# Fitting a nanobody to the helices and loops of a Rap1a protein

This site asks a binder to handle two kinds of chemistry at once. Its helices expose greasy leucines and valines, while acidic side chains lie along the edges and in nearby loops. Covering the first without stranding the second is the design problem. The target is a Rap1a immunity protein domain-containing protein from Pseudomonadota.

Target sequence: MVLFATPTAADHMYVDTETLSGWCEPYKVGDPGPGPLCAGYINGVADILAHGVPLHAQWACIPHTVSLNELRNLIFLQLDLVVNELDQDSSGGHKNAHIWVAEVLAGAYPCFPPNGE

Starting nanobody: QVQLVESGGGLVQPGGSLRLSCAASRSTLSNYNMGWYRQAPGKERESVASHTIVGITNYADSVKGRFTISRDNAKNTVYLQMNSLKPEDTAVYYCTTYLTPSSKLSWGQGTQVTVSS

Predicted complex (target, then binder):
Amino acid sequence: MVLFATPTAADHMYVDTETLSGWCEPYKVGDPGPGPLCAGYINGVADILAHGVPLHAQWACIPHTVSLNELRNLIFLQLDLVVNELDQDSSGGHKNAHIWVAEVLAGAYPCFPPNGE
Amino acid sequence: QVQLVESGGGLVQPGGSLRLSCAASRSTLSNYNMGWYRQAPGKERESVASHTIVGITNYADSVKGRFTISRDNAKNTVYLQMNSLKPEDTAVYYCTTYLTPSSKLSWGQGTQVTVSS
Repeated sequence: MVLFATPTAADHMYVDTETLSGWCEPYKVGDPGPGPLCAGYINGVADILAHGVPLHAQWACIPHTVSLNELRNLIFLQLDLVVNELDQDSSGGHKNAHIWVAEVLAGAYPCFPPNGE
Repeated sequence: QVQLVESGGGLVQPGGSLRLSCAASRSTLSNYNMGWYRQAPGKERESVASHTIVGITNYADSVKGRFTISRDNAKNTVYLQMNSLKPEDTAVYYCTTYLTPSSKLSWGQGTQVTVSS
């Protein structure tokens, strides 16, 4: 008899939003630390989306005049909100980081009108 | 949780103008994407306008050129300027906040706009 345990899309989470926040906190204040991990992670997600490739069904239409520094600053602001609990249940602190980054960028730089019902 | 209160609705003749306001409390609007939705009697709720946290605006085709969404971060308020109003604009208008396109929306109680002779 063969029993299949069906893995879900969330079974493998290498970087969550709390980990990303930990990498980004020193970078935000100019301290040396894991800052290259923070920048590299965000730059990688942004590069995929800017090339027109969706991540977890998130599409972003980022104008080419928007710098990576601007995108990282947006992510820094939103990480503070997620870690400091806009959601009372702290679920935001354990989201998959690349999906969460893609969602933030898609919300800020939408490709479709919000009335795309 | 953000709390939203809409105001500025009323009765207006076709071709007239109204300015809706949405005041927020318990959180800073600069942290959120904002939207206006409307629901006419017997119809589904539809998106009217959005203003993202980076300042990008989008409008439903039916209101482009007539409606303008704007923010005043100092007053923690978002506005919908409605010009050249038509009877088909008659609806209850709601403002919303969201972080991502798929996130849970916060809603106000709505304000009635009636366009008739």

Every structure and outcome here comes from computer prediction, not experiment. Each step mutates the reference, meaning the best design so far. Mutated positions are the nanobody's, and the residues they touch are the target's. Numbering runs sequentially along each chain, not by an antibody scheme.

## CDR1 and its neighboring loops

Step 1. What do N to Y at position 31 and S to R at position 103 do? N31 grazes the target's L77, Q78 and L81, while S103 has no lasting contact.

Prediction: The pair is expected to help and becomes the reference. In a shifted pose, Y31 lies against L77 and L81, and its backbone hydrogen-bonds to Q78. R103 forms a salt bridge with the target's E103 and bonds to G92's backbone. Either mutation could explain the gain.

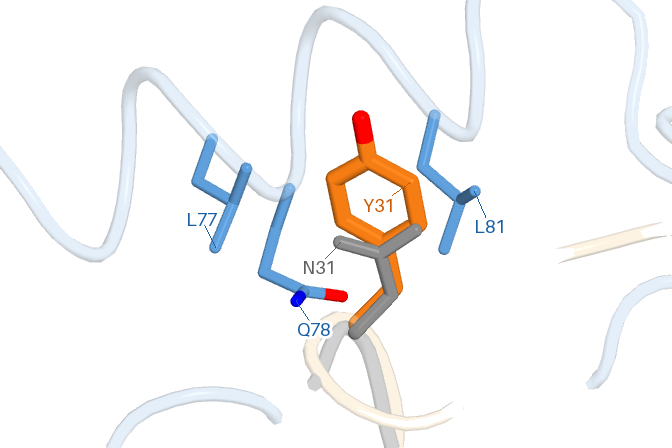
N to Y at position 31 beside L77, Q78 and L81, with the old side chain gray, the new one orange and target residues blue. Dashes in these pictures mark polar contacts in a single prediction; the discussion ignores those that don't recur across predictions.

Step 2. How about R to N at position 26, V to L at 54, N to Q at 58 and L to W at 99? R26 has no stable partner. V54 touches L74, A108 and Y109, N58 touches F112, and L99 touches E103 and V104.

Prediction: This variant is far less likely to bind, by the model. No reliable pose emerges, so the cause stays open.

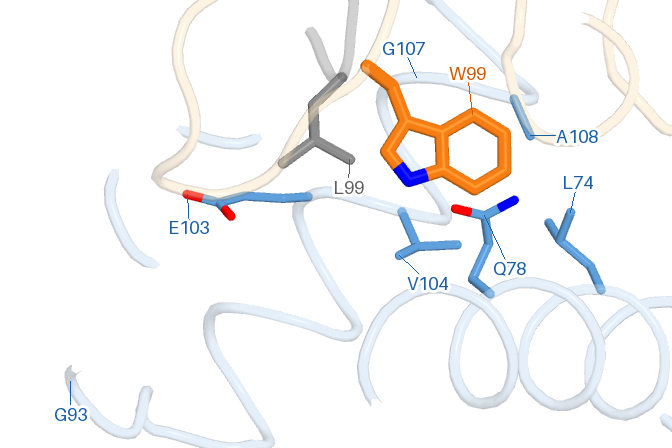
L to W at position 99 near the target's E103 and V104.

Step 3. What follows from Y to T at position 31, Y to G at 32, L to F at 99 and L to A at 105? Y31 and L99 hold the contacts above, while Y32 skims L81 and L86, and L105 skims S91.

Prediction: These are expected to hurt badly. The placement is uncertain, though removing two aromatic rings may cost packing.

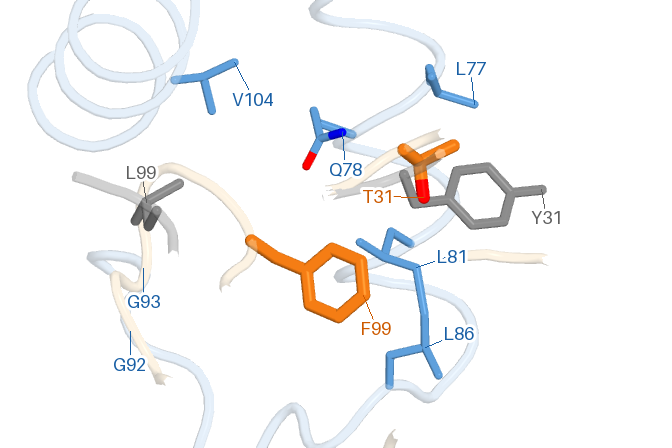
L to F at position 99 and Y to T at 31, overlaid on the earlier pose by the target's L77, L81 and V104.

Step 4. And N to T at position 33 with L to H at 105? N33 only brushes G107 and A108, as L105 does S91.

Prediction: Binding is much less likely, by the model, with no dependable pose. Such light contacts do not explain it.

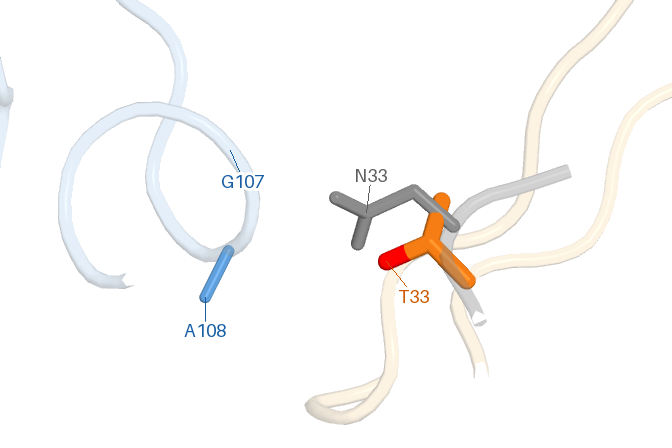
N to T at position 33 beside the target's G107 and A108.

## CDR3 and the helical face

Step 5. What happens with P to F at position 101 and R to K at 103? P101 now lacks a steady partner, and R103 holds the target's E103 and G92.

Prediction: The new design is more likely to bind, by the model, and takes over as the reference. F101 settles against the target's V82, W100 and V104, while K103 makes no lasting contact. The pose moves, and Y31 gains a hydrogen bond to D80 and contact with E85. Burying a ring on greasy surface plausibly outweighs the lost salt bridge.

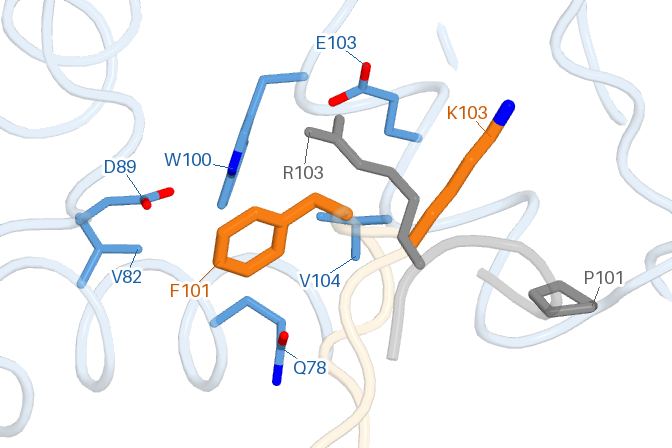
P to F at position 101 and R to K at 103 by the target's V82, W100, E103 and V104, with the old binder overlaid on the new pose.

Step 6. What about Y to K at position 31 and T to I at 100? Y31 touches L77, Q78, D80, L81 and E85. T100 hydrogen-bonds to Q78 and nestles against V104, G107 and A108.

Prediction: They are expected to hurt. K31 keeps the leucines but loses D80 and E85, and I100 has no hydroxyl for Q78. The missing hydrogen bonds may be the cost.

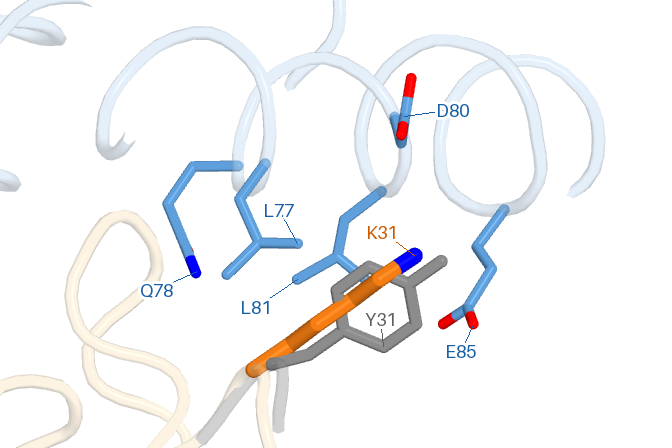
Y to K at position 31 among the target's L77, D80, L81 and E85.

Step 7. How do V to L at position 54 and T to L at 100 fare? V54 sits against L74, A108 and Y109, and T100 bonds to Q78.

Prediction: A large drop in the chance of binding is expected. L54 leaves L74, L100 loses the Q78 bond, and the binder's T52 loses its bond to A108's backbone. Both leucines may be too bulky.

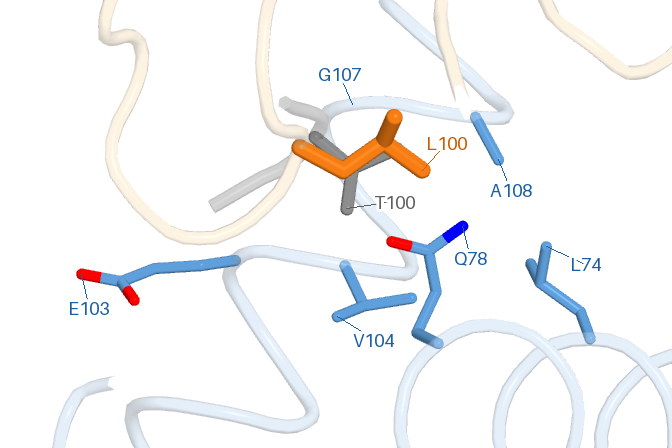
T to L at position 100 near the target's Q78, V104, G107 and A108.

## CDR1 and CDR2 across the site

Step 8. What comes of Y to K at position 31 with V to D at 54? Y31 covers L77 and L81, and V54 meets L74, A108 and Y109.

Prediction: The pair is expected to hurt greatly. No pose is trustworthy, but a carboxylate would probably sit poorly among V54's nonpolar partners.

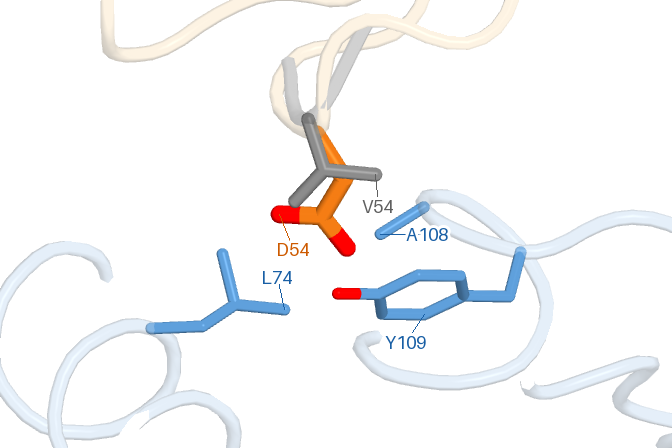
V to D at position 54, overlaid on the earlier pose beside the target's L74, A108 and Y109.

Step 9. And Y to F at position 31 with I to P at 56? Y31 bonds to D80, and I56 rests on Y109.

Prediction: By the model, binding becomes far less likely. F31 keeps the leucines but has no hydroxyl for D80. P56 still meets Y109, though proline might strain the loop.

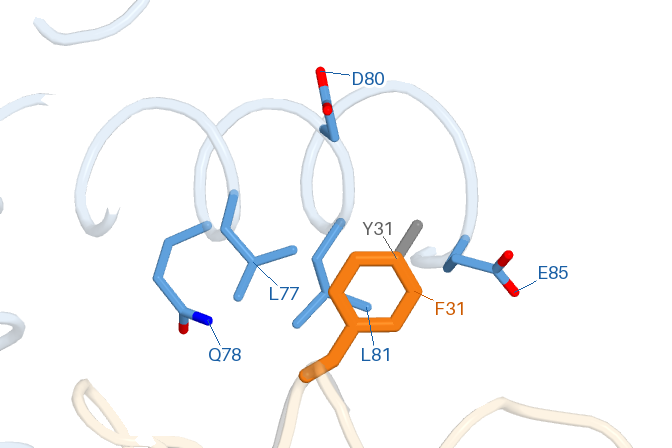
Y to F at position 31 beside the target's L77, D80 and L81.

Step 10. What do Y to H at position 31 and N to F at 58 bring? Y31 spans L77 to E85, and N58 touches F112.

Prediction: This combination is expected to hurt. F58 spreads over P110, F112, P113 and P114, but H31 retains only the leucines. The extra packing apparently cannot make up for that.

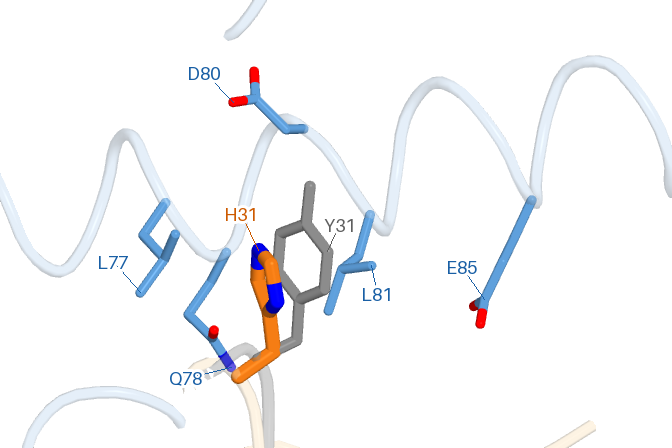
Y to H at position 31 near the target's L77, Q78, D80 and L81.

Step 11. How about Y to L at position 31 and I to L at 56? The old residues touch the L77 to E85 stretch and Y109, respectively.

Prediction: The variant is less likely to bind, by the model. The pose shifts, L56 keeps Y109, and L31 misses D80 and E85. Grease alone seems insufficient at 31.

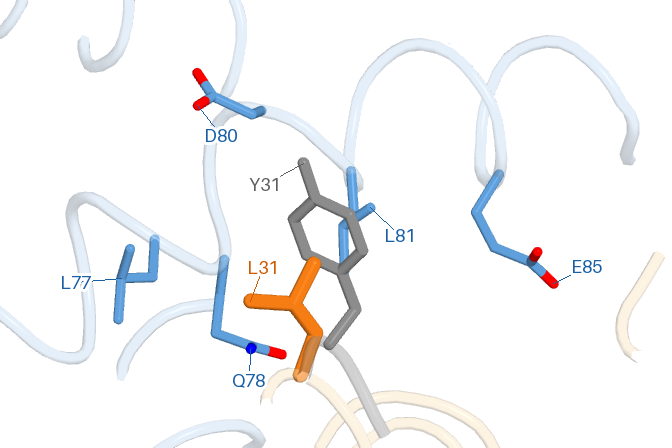
Y to L at position 31 with the target's L77, D80, L81 and E85.

Step 12. What follows from Y to Q at position 32 and N to D at 58? Y32 grazes L81, and N58 leans on F112.

Prediction: These are expected to hurt considerably. Both contacts survive, but the pose moves and Y31 loses D80 and E85. Added negative charge may be unwelcome on this acidic target.

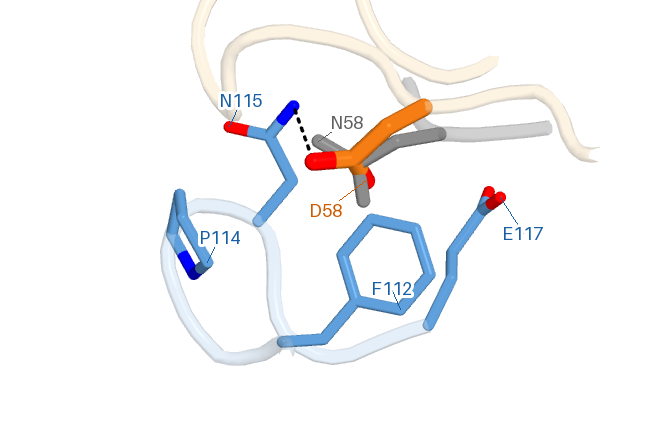
N to D at position 58 near the target's F112 and E117.

## CDR2 and CDR3 around G107 and A108

Step 13. What happens with V to L at position 54 and L to V at 99? V54 meets L74, A108 and Y109, and L99 now meets L81.

Prediction: Binding is far less likely, by the model. V99 keeps L81, but L54 leaves L74, and the shifted binder loses hydrogen bonds from Y31 to D80, N33 to G107 and T52 to A108. Leucine at 54 again coincides with T52 letting go, suggesting crowding.

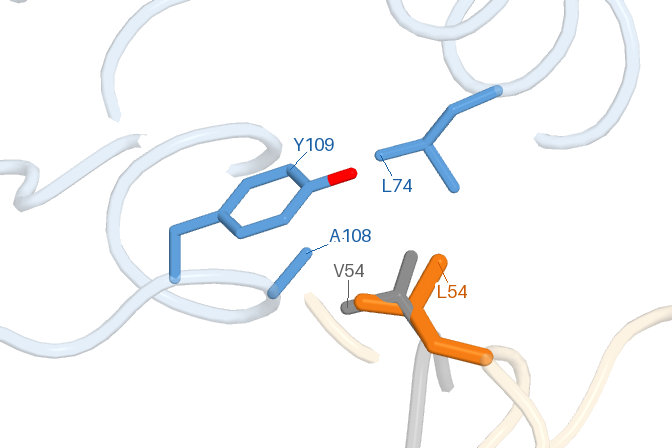
V to L at position 54 beside the target's L74, A108 and Y109.

Step 14. And N to Y at position 58 with T to N at 100? N58 touches F112, while T100 fits against Q78, V104, G107 and A108.

Prediction: The mutations are expected to hurt. Y58 bonds to P110's backbone, but N100 only skims E103 and G107 as the pose moves. Asparagine probably cannot reproduce threonine's fit.

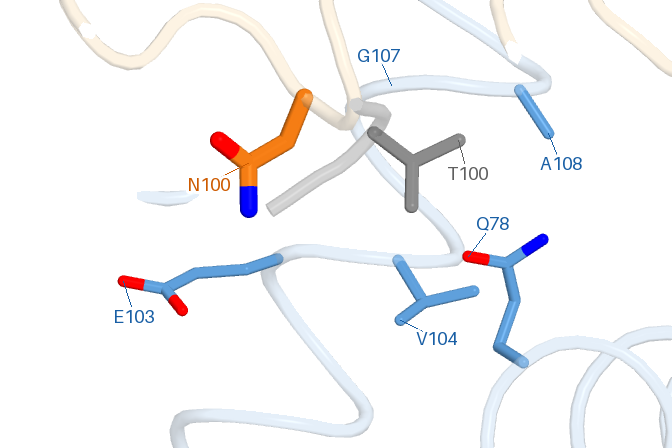
T to N at position 100 near the target's Q78, E103 and G107.

Step 15. What about T to R at position 100 and F to N at 101? T100 bonds to Q78, and F101 covers the target's V82, W100 and V104.

Prediction: The model makes this design much less likely to bind. In a shifted pose, R100 forms salt bridges with D87, D89 and E103 but approaches the positive K95. N101 bonds to the target's Q58 and E103 backbone. These polar contacts seem a poor trade for the buried ring.

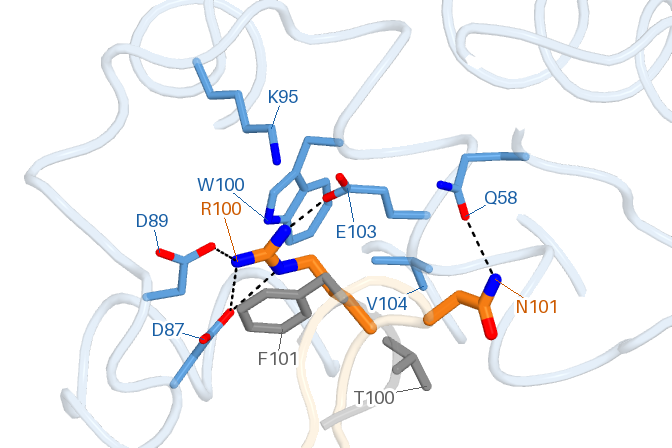
T to R at position 100 and F to N at 101 among the target's D87, D89, K95 and E103.

## The three loops along the helices

Step 16. How do Y to N at position 31 and N to L at 58 fare? Y31 spans L77 to E85, and N58 touches F112.

Prediction: They are expected to hurt. The pose shifts and L58 adds P110, P113 and P114, but N31 holds only L81. As in step 10, losing tyrosine appears to matter more.

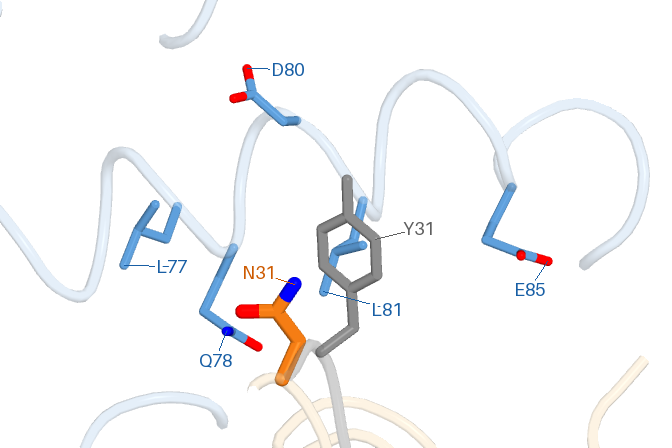
Y to N at position 31 beside the target's L77, D80 and L81.

Step 17. What comes of Y to E at position 31 and N to L at 33? Y31 hydrogen-bonds to D80, and N33 to G107's backbone.

Prediction: A severe loss is expected, with no convincing pose. Glutamate could repel D80 and E85, and leucine's side chain cannot hydrogen-bond.

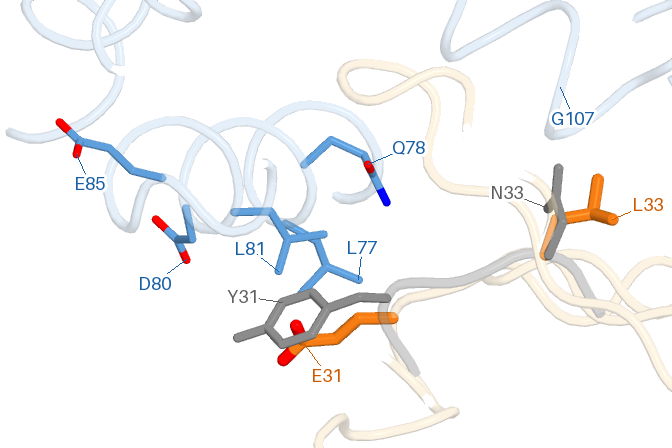
Y to E at position 31 and N to L at 33 by the target's D80, E85 and G107.

Step 18. And N to Y at position 33 with T to Q at 100? Both old residues lie against G107, and T100 also bonds to Q78.

Prediction: This pair is expected to hurt heavily. The placement is unreliable, but both side chains may be too large to sit so near the helix.

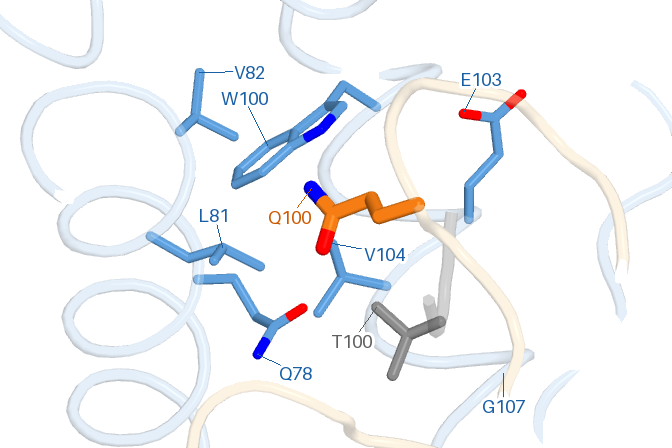
T to Q at position 100, overlaid on the earlier pose near the target's Q78, V104 and G107.

Step 19. What do S to Q at position 30, S to I at 50, I to V at 53 and V to P at 54 do? S30 brushes L77, and S50 has no steady partner. I53 and V54 both meet L74 and A108, and V54 also meets Y109.

Prediction: The set is expected to help and becomes the reference. Q30 rests on L77, I50 on F112, V53 on L74, and P54 on A108 and Y109. Y31 trades E85 for L86, and Y32 gains a hydrogen bond to D87. Broader coverage with compact residues at 53 and 54 may explain it, though no mutation is isolated.

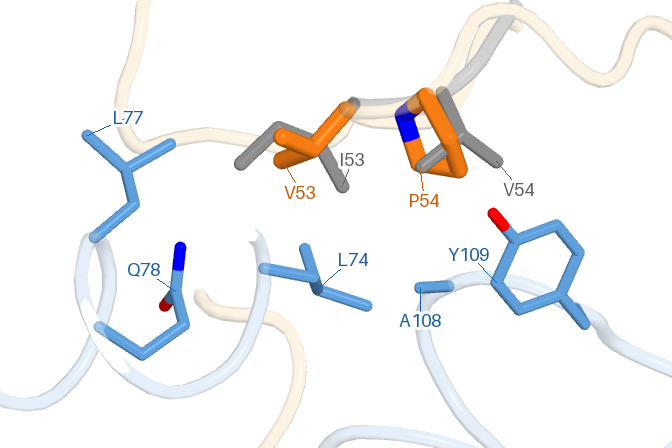
I to V at position 53 and V to P at 54 beside the target's L74, A108 and Y109.

## What this target wants

The best design combines steps 1, 5 and 19. By the model, it is far more likely to bind than the start, and its interface is confidently placed.

Final nanobody: QVQLVESGGGLVQPGGSLRLSCAASRSTLQYYNMGWYRQAPGKERESVAIHTVPGITNYADSVKGRFTISRDNAKNTVYLQMNSLKPEDTAVYYCTTYLTFSKKLSWGQGTQVTVSS

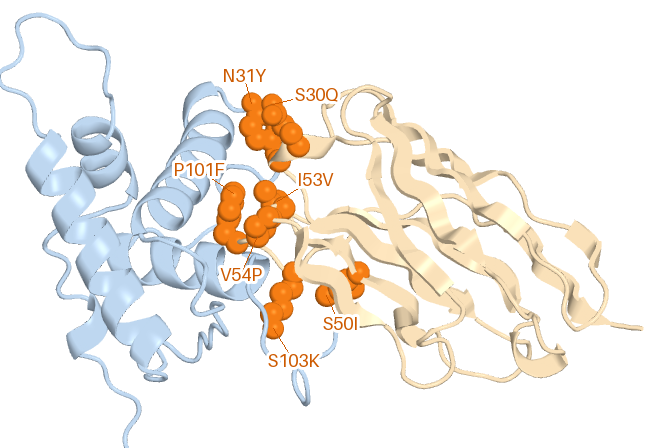
The final complex, with the target pale blue, the binder pale orange and side chains that differ from the start as orange spheres.

The predictions favor two aromatic anchors on the binder. Y31 covers the target's L77 and L81 while bonding to D80, and F101 lies on the target's V82, W100 and V104. Small polar binder residues supply hydrogen bonds: N33 to G107, T52 to A108 and T100 to Q78. CDR2 suits compact nonpolar residues at 53 and 54, with I50 against the target's F112. At the acidic loop, the binder's Y32 and K104 meet D87 and D89.

The predictions disfavor replacing Y31, N33 or T100, putting leucine at 54, adding acidic side chains, and trading aromatic packing for salt bridges. Because mutations always come in groups, each of these preferences remains an inference.